# Substitutions in a minibinder against a halobacterial phosphatase

An arginine sits midway along a short strand near the N-terminus of this target, a phosphatase from Halobacteria, offering a partner both backbone hydrogen bonds and a positive charge.

Target sequence: MPDITVRPKGYVEDDPVIRPIGERNLYLGNKHAADPDQHDQSFRYVVSLSTDEYPLTTHHHPLDDGPGNDWTTFERAVDTARTLYQRDGSVMIHCTAGISRSSTIIATMLAAEESRQLHDTLSIIQQVRPSATPHPALHEQSCIWQPDRESHLLTRFSVLTTVGQNVSLPKDFNRAA

Starting 67-residue minibinder: PPNFFEVEAEPLKNYKPVGMVEDGTAYLLLFQGDDLPVIKLGKIDVDDLEEQAEAIKEMVREWIESQ

The two are predicted to dock like this:
Amino acid sequence: MPDITVRPKGYVEDDPVIRPIGERNLYLGNKHAADPDQHDQSFRYVVSLSTDEYPLTTHHHPLDDGPGNDWTTFERAVDTARTLYQRDGSVMIHCTAGISRSSTIIATMLAAEESRQLHDTLSIIQQVRPSATPHPALHEQSCIWQPDRESHLLTRFSVLTTVGQNVSLPKDFNRAA
Amino acid sequence: PPNFFEVEAEPLKNYKPVGMVEDGTAYLLLFQGDDLPVIKLGKIDVDDLEEQAEAIKEMVREWIESQ
């Protein structure tokens, strides 16, 4: 019998979550990070991915934390994040909990800006926000968005075409409803 | 919004497994490079986070044993 532990890792904290992404002038946050009554830290740009905007919000790109975001909606959120990151000044990108939407957008933009694979950028974010987890639907959009989308599609296609050679995936891996 | 759960299981350690509960259904997320395979574990009818975690634990055990 395998030893299995399961613990809650994601929830909306009562306090501000403000996590610098390594040495970058880039921060991941929850909704409280966008409320000036909750903390004294200043950001030049605040991108809110939550349904609501907040007093510190400078750019509002609401995303659903799940399926159903139009491609244009997702693309504009990433484009805004990239544009602001290229400017002088700090960028804080947040959603409600600082777990799924914000980590997705940050991972997507950094993969392009720093020529990294998406999983590498997600690992960088998880170093400062261990609970960071993209919703699978948002992660799929991230994979499609990458500047070399054809390469990502070919990688997925190549895995499928070589399954019969010797690659073993767990049964029902890609059949979630 | 979904609830997320850290999962530790030796057979799955290379996949960085994550539990997720969304709309009364539990899922197991596995990371494989840039891929994020999703396994549907089943229905969950409890709302408490710790009760959900215990249910996911048993569902993950059952799934592993069925492989």

All structures and binding changes here were computed by a model, and none was measured.

The binder's first strand began paired with the target's Thr5 to Lys9, including that arginine, Arg7. Its helix covered the same N-terminal stretch, while its other strands and a loop reached the target's His119 and the patch from Thr133 to His139. Each round tested one binder substitution against the working design, meaning the best so far.

## Round 1: aspartate in place of Glu22

With aspartate at this position, predicted affinity fell sharply. Glu22, on the binder's second strand, had lain against the target's His135 and hydrogen-bonded to it. The variant could not be placed reliably. Aspartate keeps the charge but is a methylene shorter, so reach may have mattered.

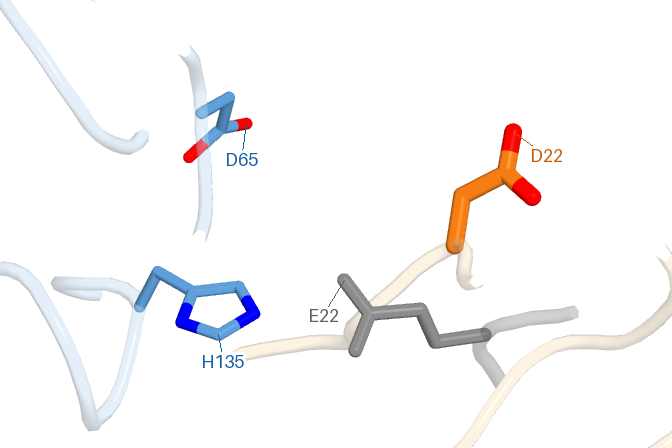
Aspartate in place of Glu22, overlaid on the earlier pose near target Asp65 and His135, with the old side chain gray, the new one orange and target residues blue. These views use one predicted model apiece and draw its polar contacts as dashes; the text goes by what most predictions agree on, which may be fewer bonds.

## Round 2: glutamate in place of Phe5

Once glutamate was introduced, binding was predicted to be much poorer. Phe5, on the first strand, had covered the target's Val6, Arg7 and Pro8, and no dependable complex emerged without it. A carboxylate near arginine sounds attractive, but probably could not replace the ring's broad nonpolar face.

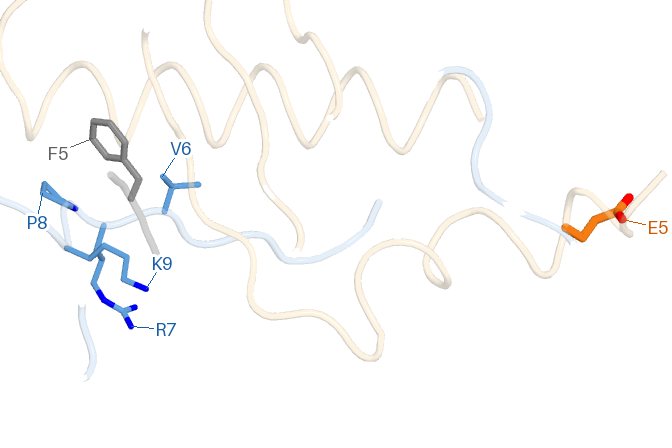
Glutamate in place of Phe5, overlaid on the earlier pose beside target Val6, Arg7, Pro8 and Lys9.

## Round 3: threonine in place of Val7

The computed verdict on the threonine variant was a severely impaired binder. Val7, also on the first strand, had touched the target's Val6. The variant's placement was uncertain. Threonine has nearly the same shape, so the likely cost was putting a hydroxyl in nonpolar surroundings.

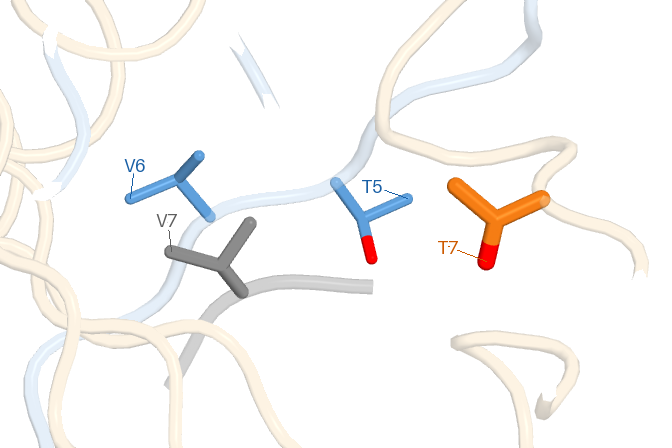
Threonine in place of Val7, overlaid on the earlier pose beside target Thr5 and Val6.

## Round 4: leucine in place of Lys57

The leucine variant was expected to bind far less avidly than the working design. From the binder's helix, Lys57 had rested on the target's Ile4 and Val6, and the model found no convincing arrangement for its replacement. Lysine's flexible hydrocarbon stem may have fitted where a branched side chain could not.

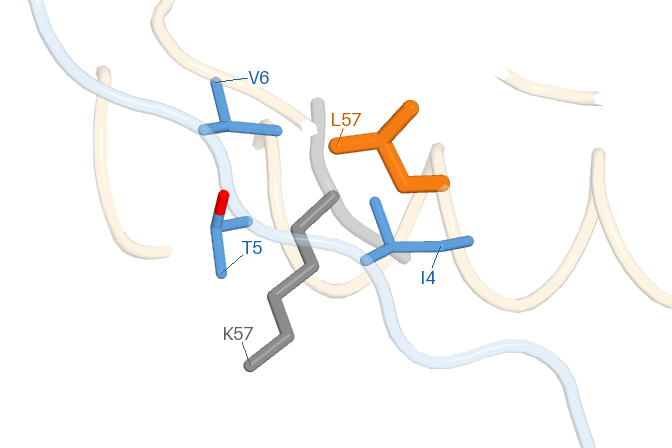
Leucine in place of Lys57, overlaid on the earlier pose near target Ile4, Thr5 and Val6.

## Round 5: leucine in place of Glu50

For this variant, predicted binding strength shrank drastically. Glu50, earlier in the helix, had leaned on the target's Pro8. Leucine might seem a natural partner for proline, yet no trustworthy pose resulted. The original contact does not explain so large a loss.

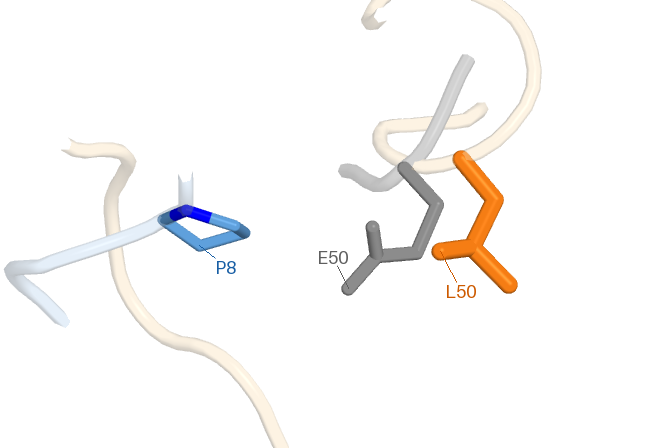
Leucine in place of Glu50, overlaid on the earlier pose next to target Pro8.

## Round 6: glutamine in place of Phe4

The computed result for glutamine was much weaker binding. Phe4, on the first strand, had contacted the target's Lys9, Ile99 and Thr133. Glutamine kept the backbone hydrogen bond to Lys9 and still touched Lys9 and Thr133, but lost Ile99. New contacts elsewhere, including a hydrogen bond from binder Lys16 to target Gln126, did not compensate, suggesting that the ring's hydrophobic fit was important.

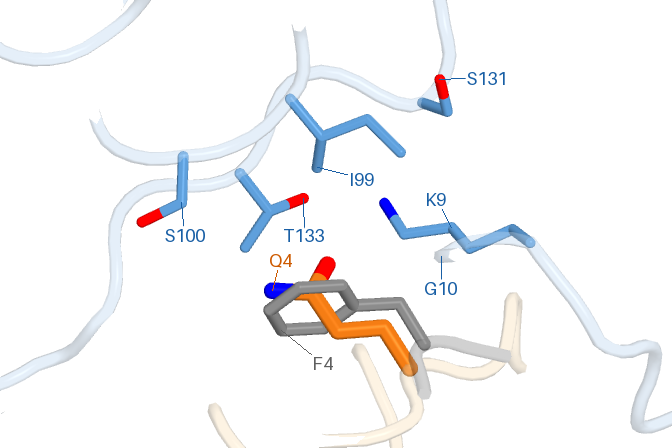
Glutamine in place of Phe4, among target residues including Lys9, Ile99 and Thr133.

## Round 7: aspartate in place of Glu65

With aspartate here, predicted affinity stayed about level. Glu65, near the end of the binder's helix, had touched the target's Met1, whereas the shorter side chain made no lasting contact. That contact was apparently dispensable. The working design kept its glutamate.

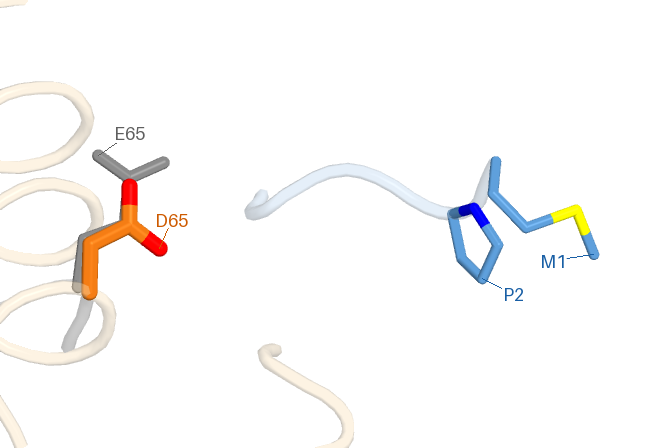
Aspartate in place of binder Glu65, near target Met1 and Pro2.

## Round 8: isoleucine in place of Leu29

When isoleucine went in, modelled binding became far poorer. Both residues touched the target's Pro136 from the third strand, but the binder shifted, and its Pro2 met target His135. Branching closer to the backbone may have altered how the sheet sat, despite the unchanged size and hydrophobicity.

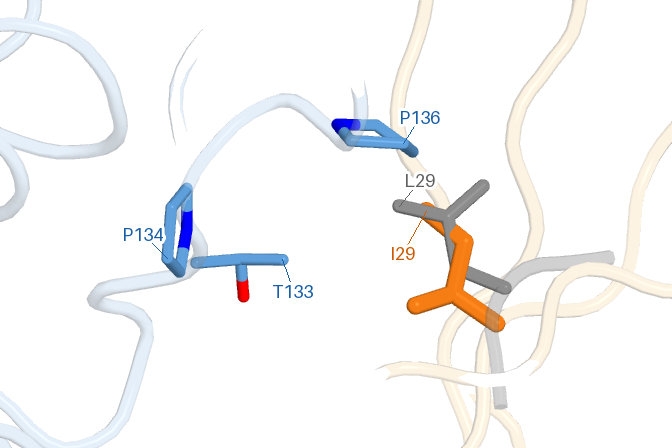
Isoleucine in place of Leu29, with target Thr133, Pro134 and Pro136.

## Round 9: isoleucine in place of Phe31

The model's verdict on this variant was a heavily impaired binder. Phe31, further along the third strand, had reached the target's Leu122 and Pro134. With isoleucine, the docking was unreliable. A shorter, branched side chain probably could not fill the space occupied by the flat ring.

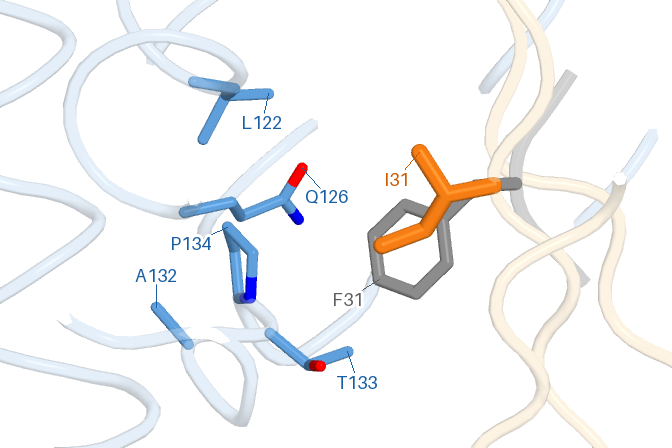
Isoleucine in place of Phe31, near target residues including Leu122, Thr133 and Pro134.

## Round 10: serine in place of Val18

The serine variant was predicted to bind about as well as the working design. Val18, on the second strand, had only grazed the target's Lys9 and Thr133; serine hydrogen-bonded to Lys9. Elsewhere, binder Pro2 and Phe4 met target His135, and binder Asp34 left target Leu118. These changes may have balanced out, and valine was retained.

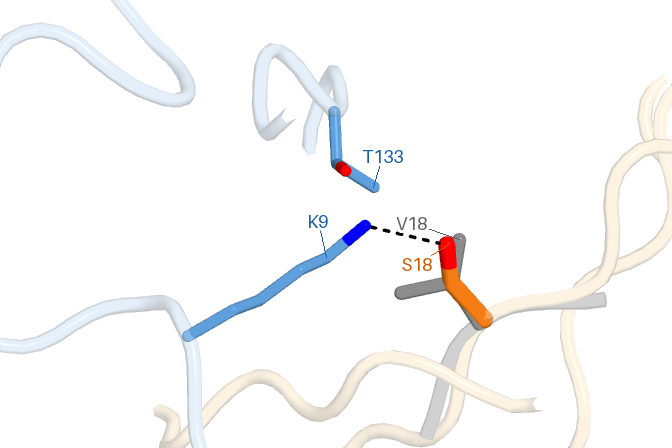
Serine in place of Val18, beside target Lys9 and Thr133.

## Round 11: valine in place of Asp34

For the valine variant, computed binding strength dropped steeply. From a binder loop, Asp34 had touched the target's Leu118 and hydrogen-bonded to both the backbone and side chain of His119. Valine merely rested against His119, though its backbone still bonded to target His139. Losing the carboxylate's hydrogen bonds was the likely cost.

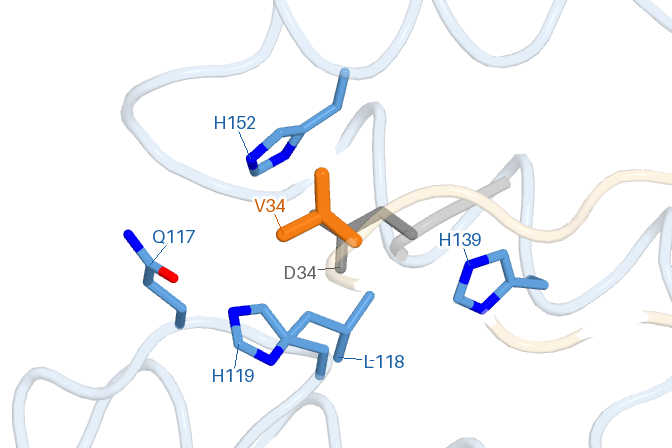
Valine in place of Asp34, among target residues including Leu118, His119 and His139.

## Round 12: proline in place of Arg61

The calculation for proline gave much weaker binding. Arg61, in the helix, had lain across the target's Met1 and Ile4; proline kept only Ile4. The binder shifted, losing the hydrogen bond from its Glu8 to target Thr5 and contacts with target Pro134 and Leu118. Proline lacks the backbone NH a helix needs, so distortion may have spread across the interface.

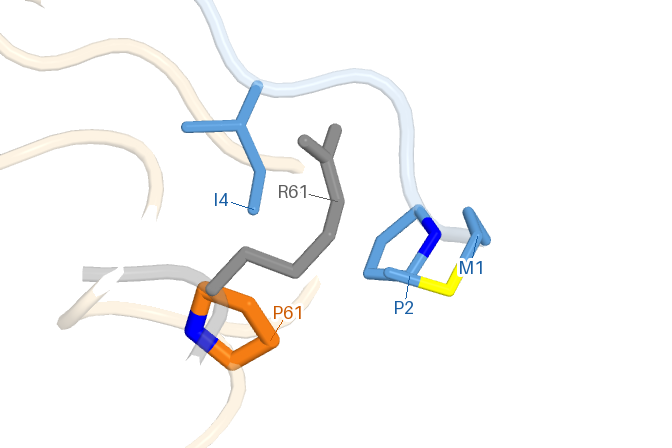
Proline in place of Arg61, near target Met1, Pro2 and Ile4.

## Round 13: glutamate in place of Pro11

With glutamate in this position, expected affinity decreased greatly. Pro11, in the loop after the binder's first strand, had sat against the target's Pro2. The variant had no well-defined binding mode. Glutamate may have both loosened the loop and spoiled a nonpolar contact between rings.

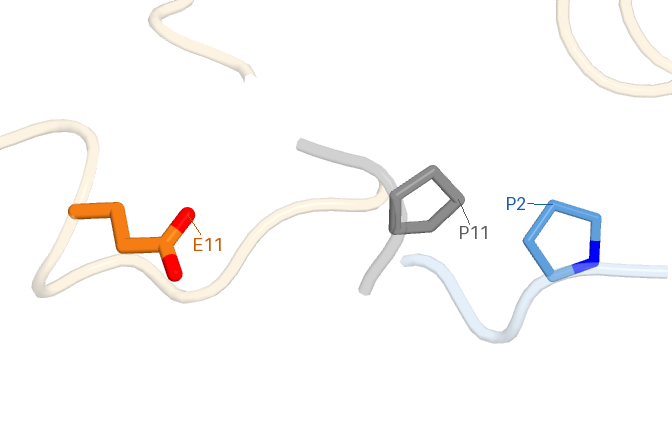
Glutamate in place of Pro11, overlaid on the earlier pose next to target Pro2.

## Round 14: alanine in place of Ser66

Once alanine was introduced, binding was predicted to be better. Neither residue, at the end of the binder's helix, held a stable target contact. Elsewhere, binder Val18 settled against target Lys9 and binder Phe31 against target Thr133, while binder Asp34 left target Leu118. Alanine favors helices more than serine does, so the benefit may have been indirect. This became the working design.

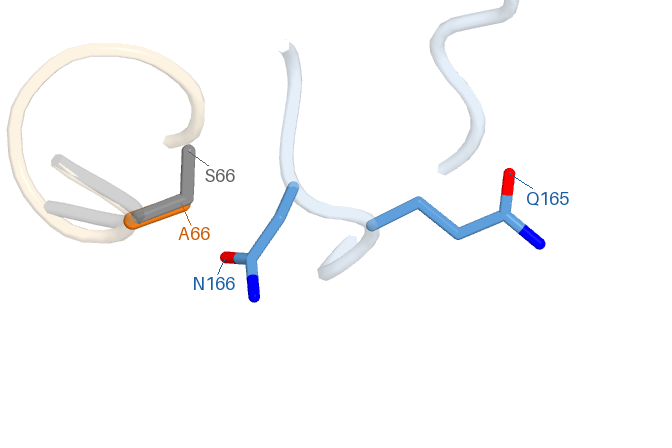
Alanine in place of Ser66, with the old binder overlaid on the new pose near target Gln165 and Asn166.

## Round 15: glutamate in place of Pro11, with Ala66 present

The computed verdict in this background was a badly impaired binder. Pro11 had still rested on the target's Pro2, and the variant again could not be positioned with confidence. Ala66 evidently did not make up for whatever rigidity or packing the proline supplied.

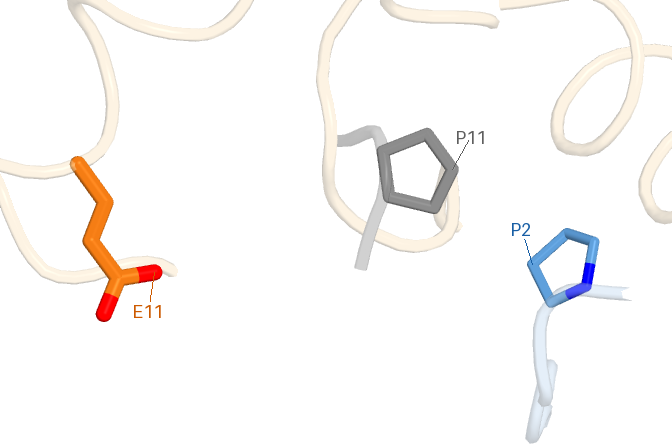
Glutamate in place of Pro11 in the Ala66 design, overlaid on the earlier pose beside target Pro2.

## Round 16: glutamate in place of Pro37

The glutamate variant was expected to bind more avidly than the working design. Pro37, on the fourth strand, had touched target Phe173 at the start but by now had no persistent partner, and glutamate found none either. However, binder Lys16 gained a hydrogen bond to target Ser123, and binder Phe31 and Asp34 packed against target His139 and His119, respectively. Removing proline may have let the strand settle better. Glu37 was carried forward alongside Ala66.

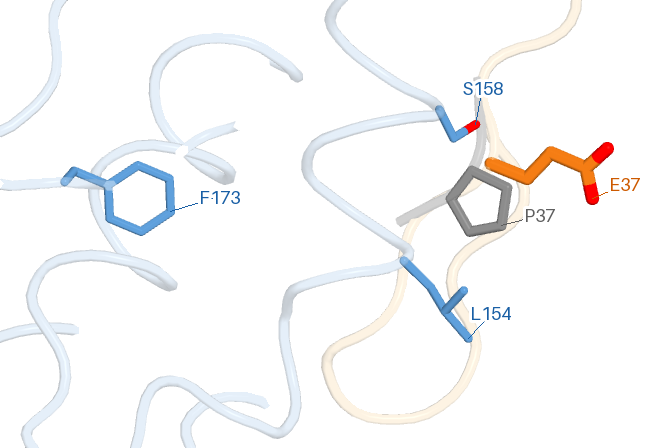
Glutamate in place of Pro37, near target Leu154, Ser158 and Phe173.

## Round 17: tryptophan in place of Phe5

For the tryptophan variant, predicted binding strength held about steady. The larger ring covered the same target residues, Val6, Arg7 and Pro8. Binder Pro2 moved from target Asp65 to Pro8, while binder Val7 and Glu50 lost their contacts, so those contacts alone may not explain rounds 3 and 5. Together with round 2, this suggested a preference for an aromatic face. Phenylalanine stayed.

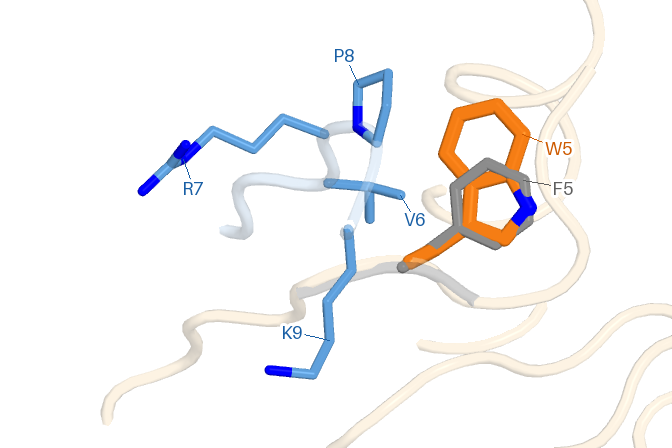
Tryptophan in place of Phe5, beside target Val6, Arg7, Pro8 and Lys9.

## Round 18: aspartate in place of Glu37

Computed binding with aspartate was essentially unaltered. Neither acidic side chain kept a target contact. That fitted the idea that round 16 had benefited from removing proline, although a contribution from negative charge could not be excluded. Glu37 was kept.

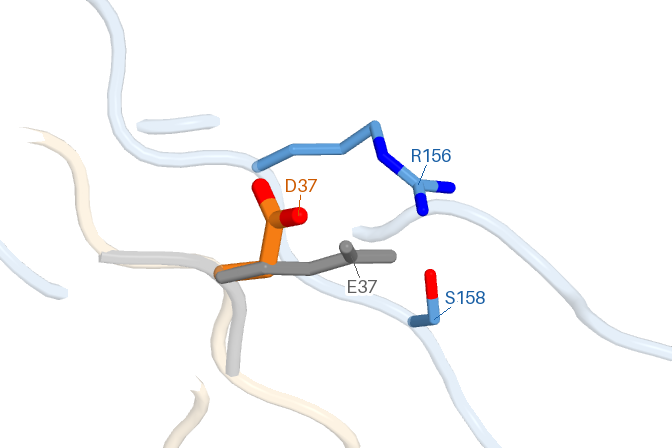
Aspartate in place of Glu37, near target Arg156 and Ser158.

## What this target wants from a binder

The best design overall came from round 16, with alanine in place of Ser66 and glutamate in place of Pro37. It had a confidently modelled interface and was predicted to bind better than the start.

Final sequence: PPNFFEVEAEPLKNYKPVGMVEDGTAYLLLFQGDDLEVIKLGKIDVDDLEEQAEAIKEMVREWIEAQ

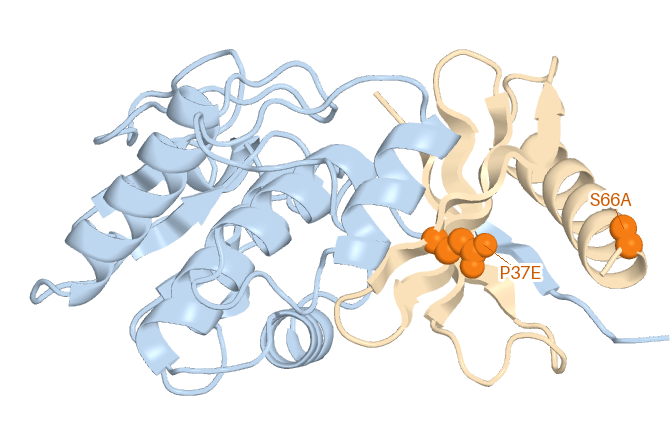
The whole final complex, with the target pale blue, the binder pale orange and the side chains at positions 37 and 66 as orange spheres.

The predictions favor a strand paired with the target's Thr5 to Lys9, with binder Glu6 forming a salt bridge to target Arg7. Along that binder strand, they favor phenylalanine at 4 against target Ile99, an aromatic ring at 5 over target Val6 to Pro8, and valine at 7. Just beyond it, binder Pro11 suits target Pro2.

Around the target's Pro134 to His139, they favor binder Leu29 and Phe31 for nonpolar packing and the reach of Glu22 toward His135. Binder Asp34 supplies hydrogen bonding to target His119. Over the target's N-terminal stretch, they favor an unbroken helix retaining Glu50, Lys57 and Arg61.

The predictions argue against polar replacements for the first strand's hydrophobic residues, leucine at 50 or 57, and proline within the helix. Even conservative swaps at 22 and 29 were costly. Positions 18 and 65 tolerated the changes tried, and both predicted gains came from residues without steady target contacts: alanine at 66 and an acidic residue instead of proline at 37.